# Side-chain swaps in a nanobody against a SpoVT-AbrB domain protein

A glutamate on a target helix lay where all three binding loops (CDRs) of the starting nanobody met. The target was a SpoVT-AbrB domain-containing protein from Bacillales. All structures and binding outcomes here were predicted by computer, not measured.

Target sequence: MQSVYKCKNFTKTGKVLLPSPWRKKFDLLPGRLADLEFEDEDKKILIRKADPKSTENKRLVSDNGSIHIPMELRNLLDLKDQEEYCLFIDEQAKQFILQIMPGKTG

Starting nanobody: EVQLVESGGGVVQPGGSLRLSCAASGFTFSLFPLYWYRQAAGIERELIASIDTDGYTEYVDSVKGRFTISRDNSENTMYLQMNSLRAEDTGLYYCTANDTLRYYRGLPPKMYWGQGTLVTVSS

Co-folded model of the target and the binder:
Amino acid sequence: MQSVYKCKNFTKTGKVLLPSPWRKKFDLLPGRLADLEFEDEDKKILIRKADPKSTENKRLVSDNGSIHIPMELRNLLDLKDQEEYCLFIDEQAKQFILQIMPGKTG
Amino acid sequence: EVQLVESGGGVVQPGGSLRLSCAASGFTFSLFPLYWYRQAAGIERELIASIDTDGYTEYVDSVKGRFTISRDNSENTMYLQMNSLRAEDTGLYYCTANDTLRYYRGLPPKMYWGQGTLVTVSS
């Protein structure tokens, strides 16, 4: 079951805060690696515990629970400075989903 | 035709330094995120450092503060400066490049690997 956690403007730094209750449940604690997978069908990024065998982008979870979205992935989302993204919680797949909403969500 | 060639490995005493280089060819170097992995005997390869296309760097805790990853896009070369080396840093060091441009073709990225350069830290 997916639920919307929060929608906000994307910052220049490309960092996204992962909410702490689900971050622990998904084994995305500070210092752990996450896989960032782009899914073209819905223009979204899936964020989950890294599989060492995967070829997806690997990013570290920072001390405050944020994760950097690499420039190449932000380019694939076709982000503009003022567009909002929404972070979804997918408890069944133990992943976060980052998806760009048309700039009118809120 | 993607080629990654590591160099700079060797034998060094604990506390010493080495600088690894990774010469790249066969792709547009500046467009690929790059990584250093290492593999000790009998252990799976582990990611130790990354540098993305805009220069953002990350390090695993075991090397943070001692290792510095960098890239020189004009020379198609990535570096790993290793300081304060410890016995547990011994292993085969691989540079990698991740072809994330494949996403524009609807394909998952592909990781390219060098052959590795050996670092031995022993007294």
């Amino acid at each position: 079951m997916q639920s919307v956690y929060k929608c906000k403007n994307f910052t220049k730094t490309g960092k996204v805060l992962l909410p702490s209750p689900w971050r622990k449940k998904f084994d995305l604690l500070p210092g752990r690696l996450a896989d960032l997978e782009f899914e073209d069908e819905d223009k979204k990024i899936l964020i989950r515990k890294a599989d060492p065998k995967s070829t997806e982008n690997k990013r570290l979870v920072s001390d405050n629970g944020s994760i950097h979205i690499p420039m190449e992935l932000r380019n694939l989302l076709d982000l503009k400075d003022q567009e909002e993204y929404c972070l979804f919680i997918d408890e069944q797949a133990k992943q976060f989903i980052l998806q760009i909403m048309p700039g009118k969500t809120g | 035709e993607v080629q990654l060639v590591e160099s700079g490995g060797g034998v060094v005493q604990p506390g010493g330094s080495l600088r690894l280089s990774c010469a790249a060819s066969g792709f547009t170097f500046s467009l690929f995120p790059l990584y250093w992995y290492r593999q000790a005997a009998g252990i799976e390869r582990e990611l130790i450092a990354s540098i993305d296309t805009d220069g953002y760097t990350e390090y695993v805790d075991s090397v943070k503060g001692r290792f510095t990853i960098s890239r020189d896009n004009s020379e198609n070369t990535m570096y790993l400066q290793m300081n304060s080396l410890r016995a547990e840093d011994t292993g085969l060091y691989y540079c990698t490049a991740n072809d994330t441009l494949r996403y524009y073709r609807g394909l998952p990225p592909k990781m390219y690997w060098g052959q590795g350069t050996l670092v031995t830290v022993s007294s």

Numbering runs sequentially along each chain, without an antibody scheme. Each variant was built on and compared with the baseline, the best design up to that point.

## E58Y

Binder Glu58, in CDR2, lay against target Leu60 and hydrogen-bonded to its backbone. The tyrosine swap was predicted to be detrimental and was dropped. No reliable pose emerged, leaving the cause unclear.

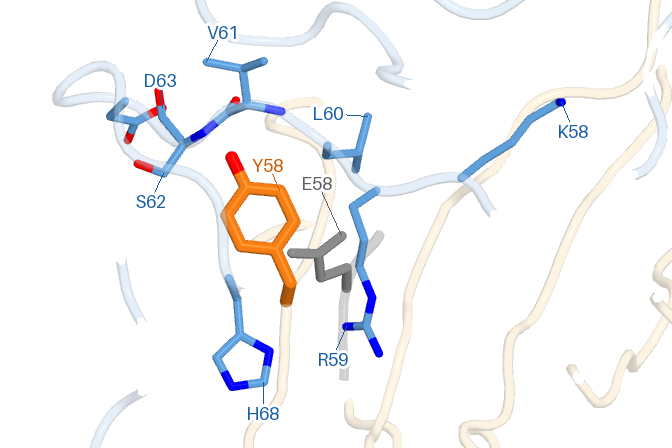
E58Y, with the old side chain gray, the new one orange, and target residues including Arg59 and Leu60 blue. Here and below, any dashes link polar atoms that lie close in one sampled model; some don't hold up in repeat predictions, and the text doesn't count them.

## E58F

Phenylalanine next replaced the same glutamate beside target Leu60. Predicted binding hardly changed, and the baseline stayed. The ring touched target Leu33, Lys58, Arg59 and Leu60, perhaps offsetting the lost hydrogen bond.

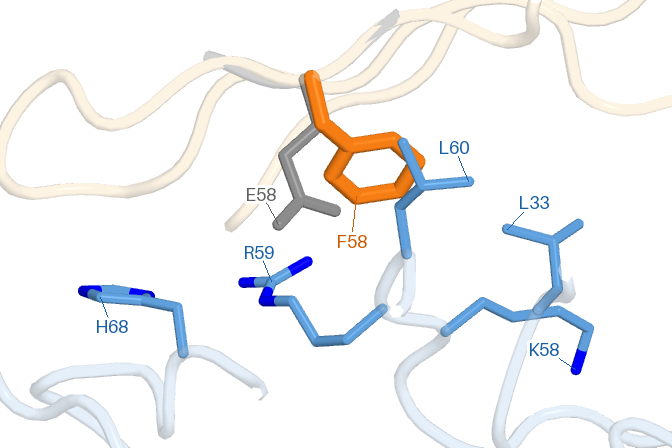
E58F with target Leu33, Lys58, Arg59 and Leu60.

## E58I

Branched, nonpolar isoleucine then replaced binder Glu58, removing its hydrogen bond to target Leu60. Introduced into the baseline, it produced a loss in predicted binding and was discarded. The pose was too uncertain to explain why.

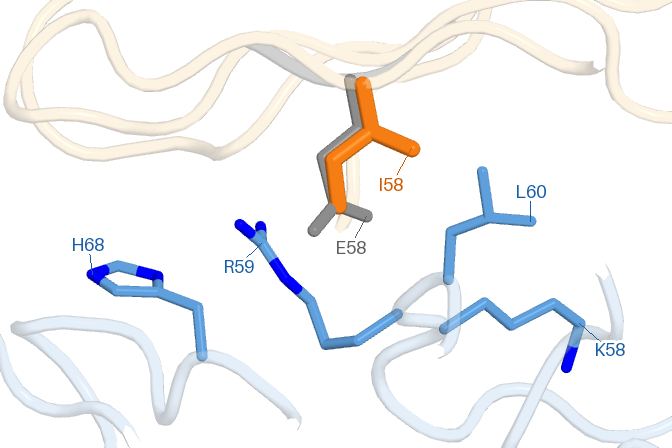
E58I with target Lys58, Arg59 and Leu60.

## T100I

Binder Thr100, in CDR3, rested on the target's helical glutamate, Glu72. The computed verdict on isoleucine was favorable, and this variant became the baseline. Ile100 also reached target Leu73 and Leu76, suggesting that a larger nonpolar group covered the helix better. Elsewhere, binder Asp52 gained a salt bridge to target Arg59, while binder Asp54 lost one to target Arg74.

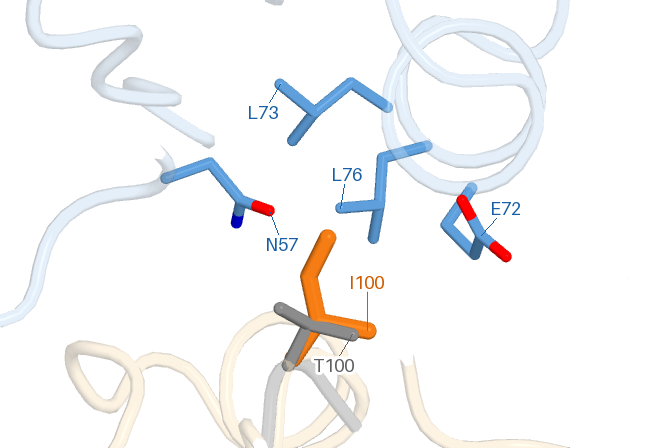
T100I with target Glu72, Leu73 and Leu76.

## Y103Q

Binder Tyr103, in CDR3, nestled against target Phe38, Leu73 and Leu76, hydrogen-bonding to target Glu56 and the Phe38 backbone. Glutamine greatly weakened predicted binding and was rejected. No dependable pose resulted, but a flexible amide probably could not replace the ring's packing.

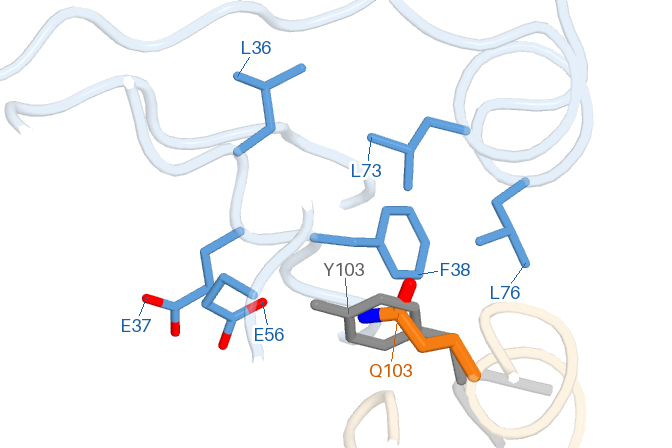
Y103Q with target Phe38, Glu56, Leu73 and Leu76.

## Y104R

Neighboring binder Tyr104 leaned on target Leu76. Arginine there produced a gain in modelled binding and was kept. It touched the same leucine, so local contacts did not explain the gain. Indirect changes may have helped: binder Tyr35 hydrogen-bonded to the target Lys58 backbone, and binder Asp52 met target Pro70.

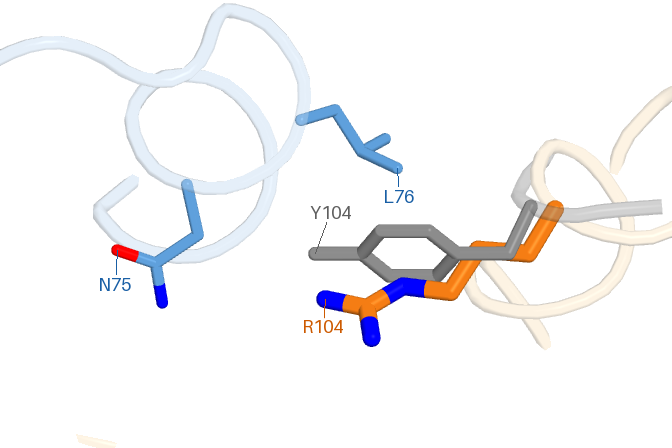
Y104R with target Asn75 and Leu76.

## P33S

Binder Pro33, in CDR1, only grazed target Asn57. Serine was predicted to be harmful, so proline stayed. Ser33 hydrogen-bonded to target Glu72, but binder Asp52 lost contact with target Pro70. A new hydrogen bond must repay the cost of displacing water, and this one may not have.

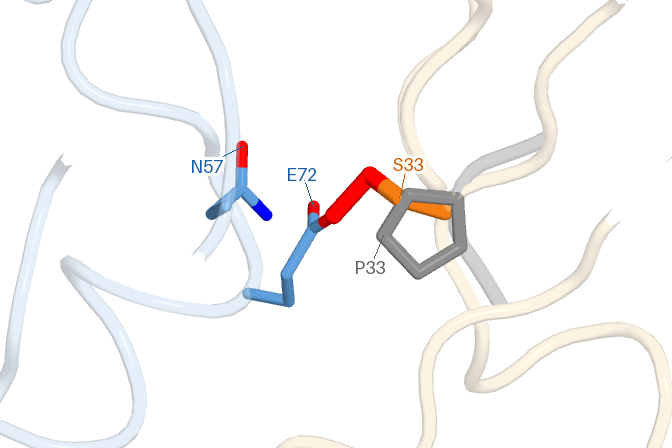
P33S with target Asn57 and Glu72.

## Y56R

Binder Tyr56, in CDR2, lay against target Lys15 and His68. Swapping in arginine weakened computed binding, leaving the baseline unchanged. Arg56 touched and hydrogen-bonded to His68, but its positive charge sat near that of Lys15, and repulsion probably outweighed the bond.

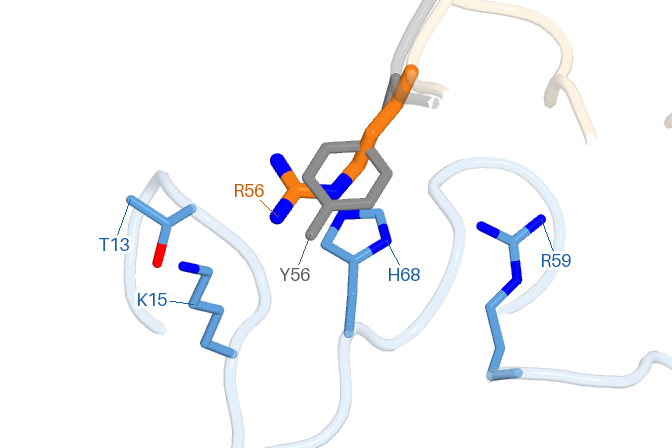
Y56R with target Lys15 and His68.

## P33N and I100L

This pair replaced binder Pro33, which brushed target Asn57, and binder Ile100, then touching target Glu72 and Leu73. Together the swaps brought a predicted gain in binding, and both were carried forward. Leu100 kept those contacts and added Asn57, while Asn33 only skimmed the target. Leucine's shape may have fitted better, though neither swap was tested alone.

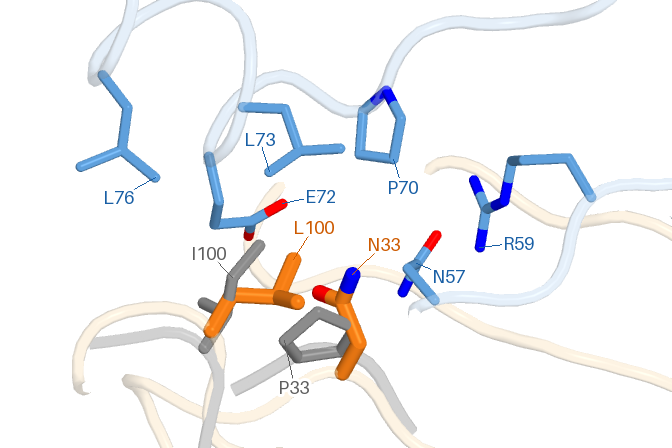
I100L and P33N with target Asn57, Pro70, Glu72 and Leu73.

## N33S, N98L and L100I

Binder Asn33 made only glancing contacts, binder Asn98 hydrogen-bonded to the target Thr55 backbone, and binder Leu100 touched target Asn57, Glu72 and Leu73. The triple swap was modelled as detrimental and set aside. Ser33 bonded to Glu72, Leu98 met Asn57, and Ile100 traded Asn57 for target Leu76. Losing the backbone bond may have hurt, as may losing binder Asp52's salt bridge to target Arg59.

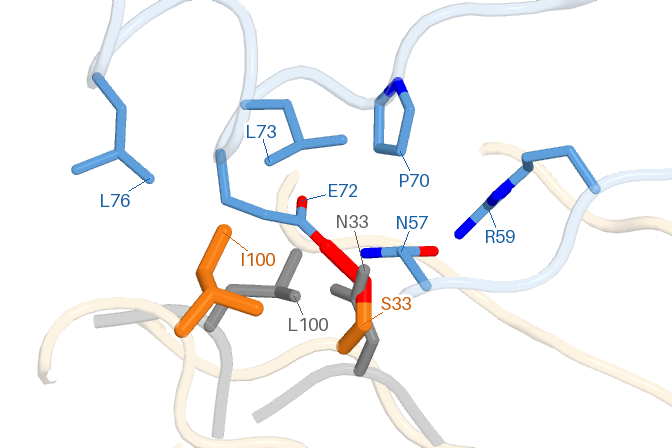
L100I and N33S with target Asn57, Glu72, Leu73 and Leu76.

## Y103H and R104F

Binder Tyr103 bridged target Phe38, Glu56, Leu73 and Leu76, and binder Arg104 shared Leu76. Histidine and phenylalanine in their places sharply weakened predicted binding and were dropped. His103 held only Phe38, backbone bond included, while Phe104 still touched Leu76. Histidine's shorter reach was the likelier cause, although the pair did not isolate it.

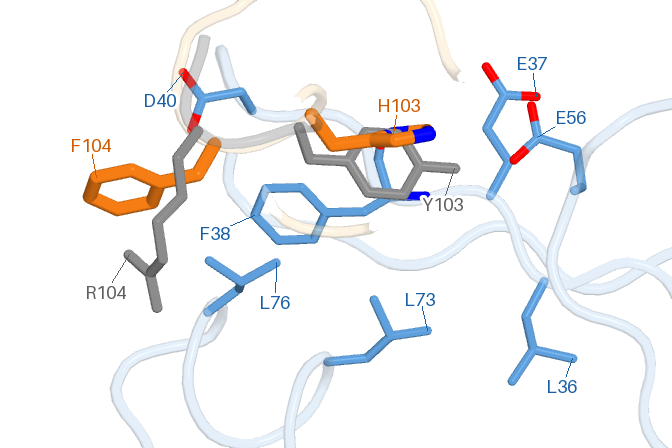
Y103H and R104F with target Phe38, Glu56, Leu73 and Leu76.

## D54F, Y56F and E58D

In the binder's CDR2, Asp54, Tyr56 and Glu58 contacted target Met71, His68 and Leu60, respectively. Introduced into the baseline, the three swaps produced a large loss in computed binding and were rejected. The nanobody could not be placed reliably, and no single swap could be blamed.

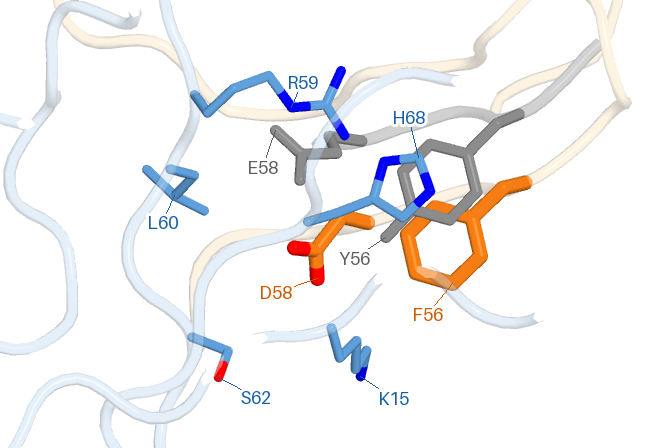
Y56F and E58D with target Lys15, Leu60 and His68.

## T53L, Y103F and R104Q

Binder Thr53 hydrogen-bonded to target Glu72, binder Tyr103 bonded to target Glu56 and the Phe38 backbone, and binder Arg104 touched target Leu76. This variant was predicted to be strongly detrimental, and the baseline stood. It gave no trustworthy pose, though removing the hydroxyls of both threonine and tyrosine was a plausible cause.

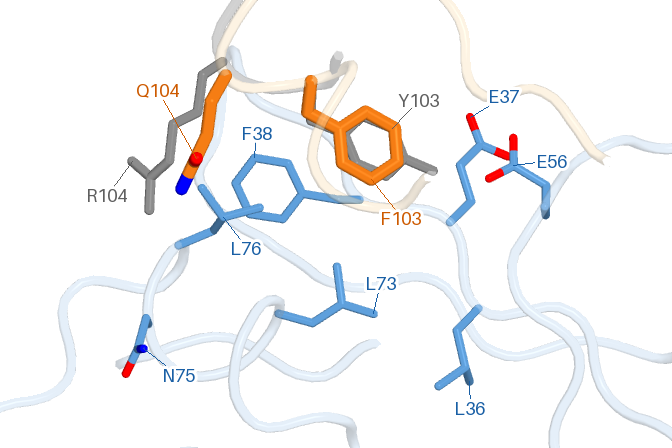
Y103F and R104Q with target Phe38, Glu56 and Leu76.

## M111F

Binder Met111, late in CDR3, rested on target Thr55. Phenylalanine had essentially no effect on predicted binding, so the baseline was retained. The ring also reached target Lys58, but binder Tyr35 and Leu47 stopped packing against that lysine, suggesting an even exchange.

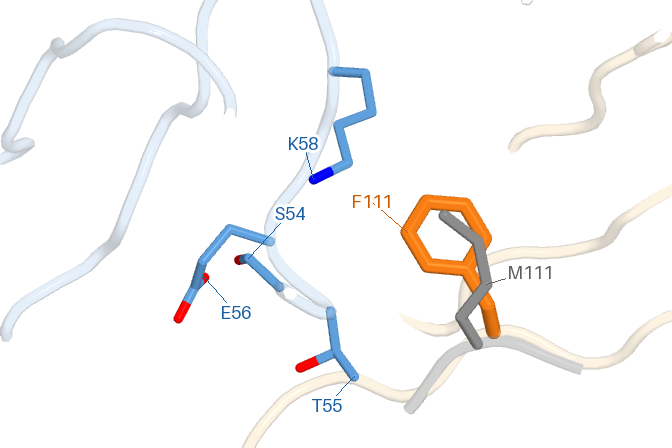
M111F with target Thr55 and Lys58.

## E58Y on the updated baseline

Binder Glu58 still touched target Leu60 and bonded to its backbone. In this background, tyrosine produced a large loss in modelled binding and was again discarded. It lay against target Arg59 and Leu60 and hydrogen-bonded to the target Lys58 backbone, while binder framework residues Leu47 and Val60 lost contacts. Since phenylalanine had been tolerated earlier, accommodating the extra hydroxyl may have disturbed the fit.

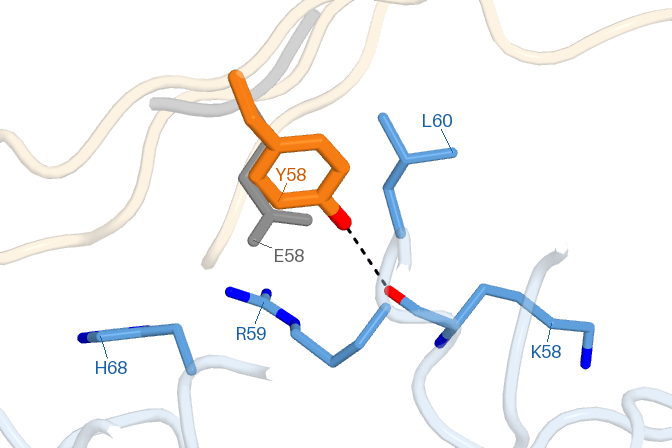
E58Y with target Lys58, Arg59 and Leu60.

## N98Q, K110E and M111F

Three binder residues surrounded target Thr55: Asn98 bonded to its backbone, Lys110 grazed it, and Met111 pressed against it. The combined swaps were predicted to be beneficial and entered the baseline. Gln98 kept the backbone bond and added one to target Asn57, Glu110 remained peripheral, and Phe111 reached target Lys58. Because M111F alone had been neutral, the gain probably involved glutamine's extra reach, the charge reversal, or the swaps acting together.

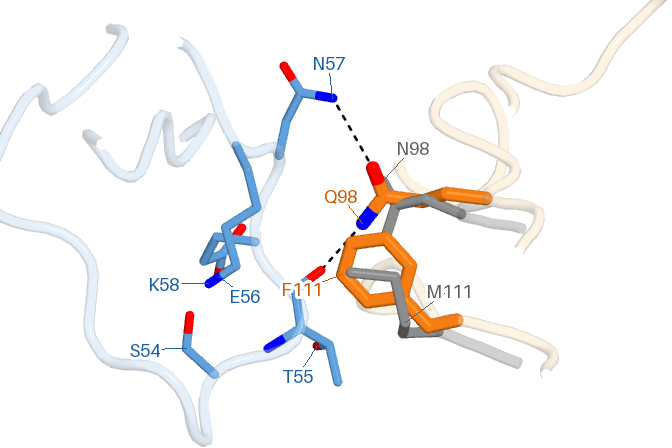
N98Q and M111F with target Thr55, Asn57 and Lys58.

## Y35S, L101H and R104Y

Binder Tyr35 hydrogen-bonded to target Asn57, binder Leu101 brushed target Glu72, and binder Arg104 lay on target Leu76. Swapping all three left predicted binding about level, and none was kept. Ser35 made no lasting contact, while His101 and Tyr104 both met Glu72. Tyr104 also retained Leu76 and bonded to target Asn75 and the Glu72 backbone. These additions may have balanced the loss at Asn57.

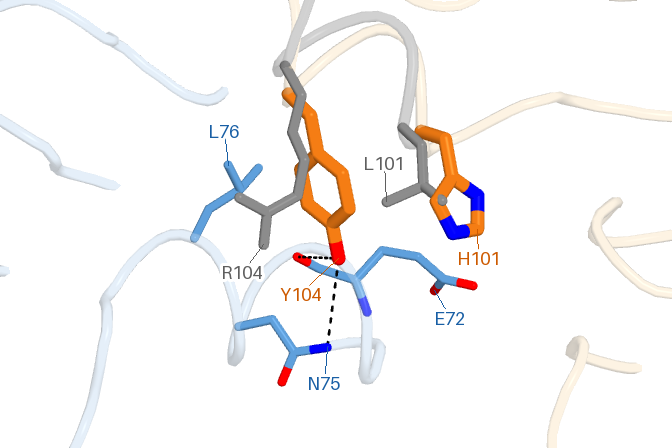
R104Y and L101H with target Glu72, Asn75 and Leu76.

## The resulting design

The best design carried P33N, N98Q, T100L, Y104R, K110E and M111F. It was predicted to bind far better than the start, with a confidently modelled interface.

Final nanobody: EVQLVESGGGVVQPGGSLRLSCAASGFTFSLFNLYWYRQAAGIERELIASIDTDGYTEYVDSVKGRFTISRDNSENTMYLQMNSLRAEDTGLYYCTAQDLLRYRRGLPPEFYWGQGTLVTVSS

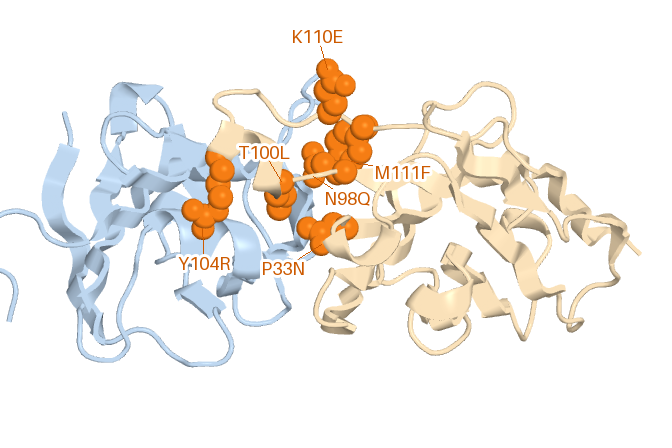
The final complex, with the target pale blue, the binder pale orange, and side chains that differ from the start as orange spheres.

## What the predictions favored

In the binder's CDR3, the predictions favored tyrosine at 103, combining packing on target Phe38, Leu73 and Leu76 with hydrogen bonds to target Glu56 and the Phe38 backbone. Binder position 100 suited an aliphatic side chain beside target Glu72, and 104 preferred arginine to tyrosine in a direct comparison. Binder Gln98 and Phe111 covered the target stretch from Thr55 to Lys58, though their benefit, like that of binder Asn33, appeared only in combinations.

In CDR2, the favored design kept binder Asp52 paired with target Arg59, binder Thr53 bonded to target Glu72, and binder Tyr56 against target His68. At binder position 58, nothing tried surpassed glutamate bonded to the target Leu60 backbone, and only phenylalanine matched it.

The predictions argued against tyrosine or isoleucine at binder position 58, serine at 33, and arginine at 56 near target Lys15. Above all, they discouraged replacing binder Tyr103, since every variant without it fared far worse.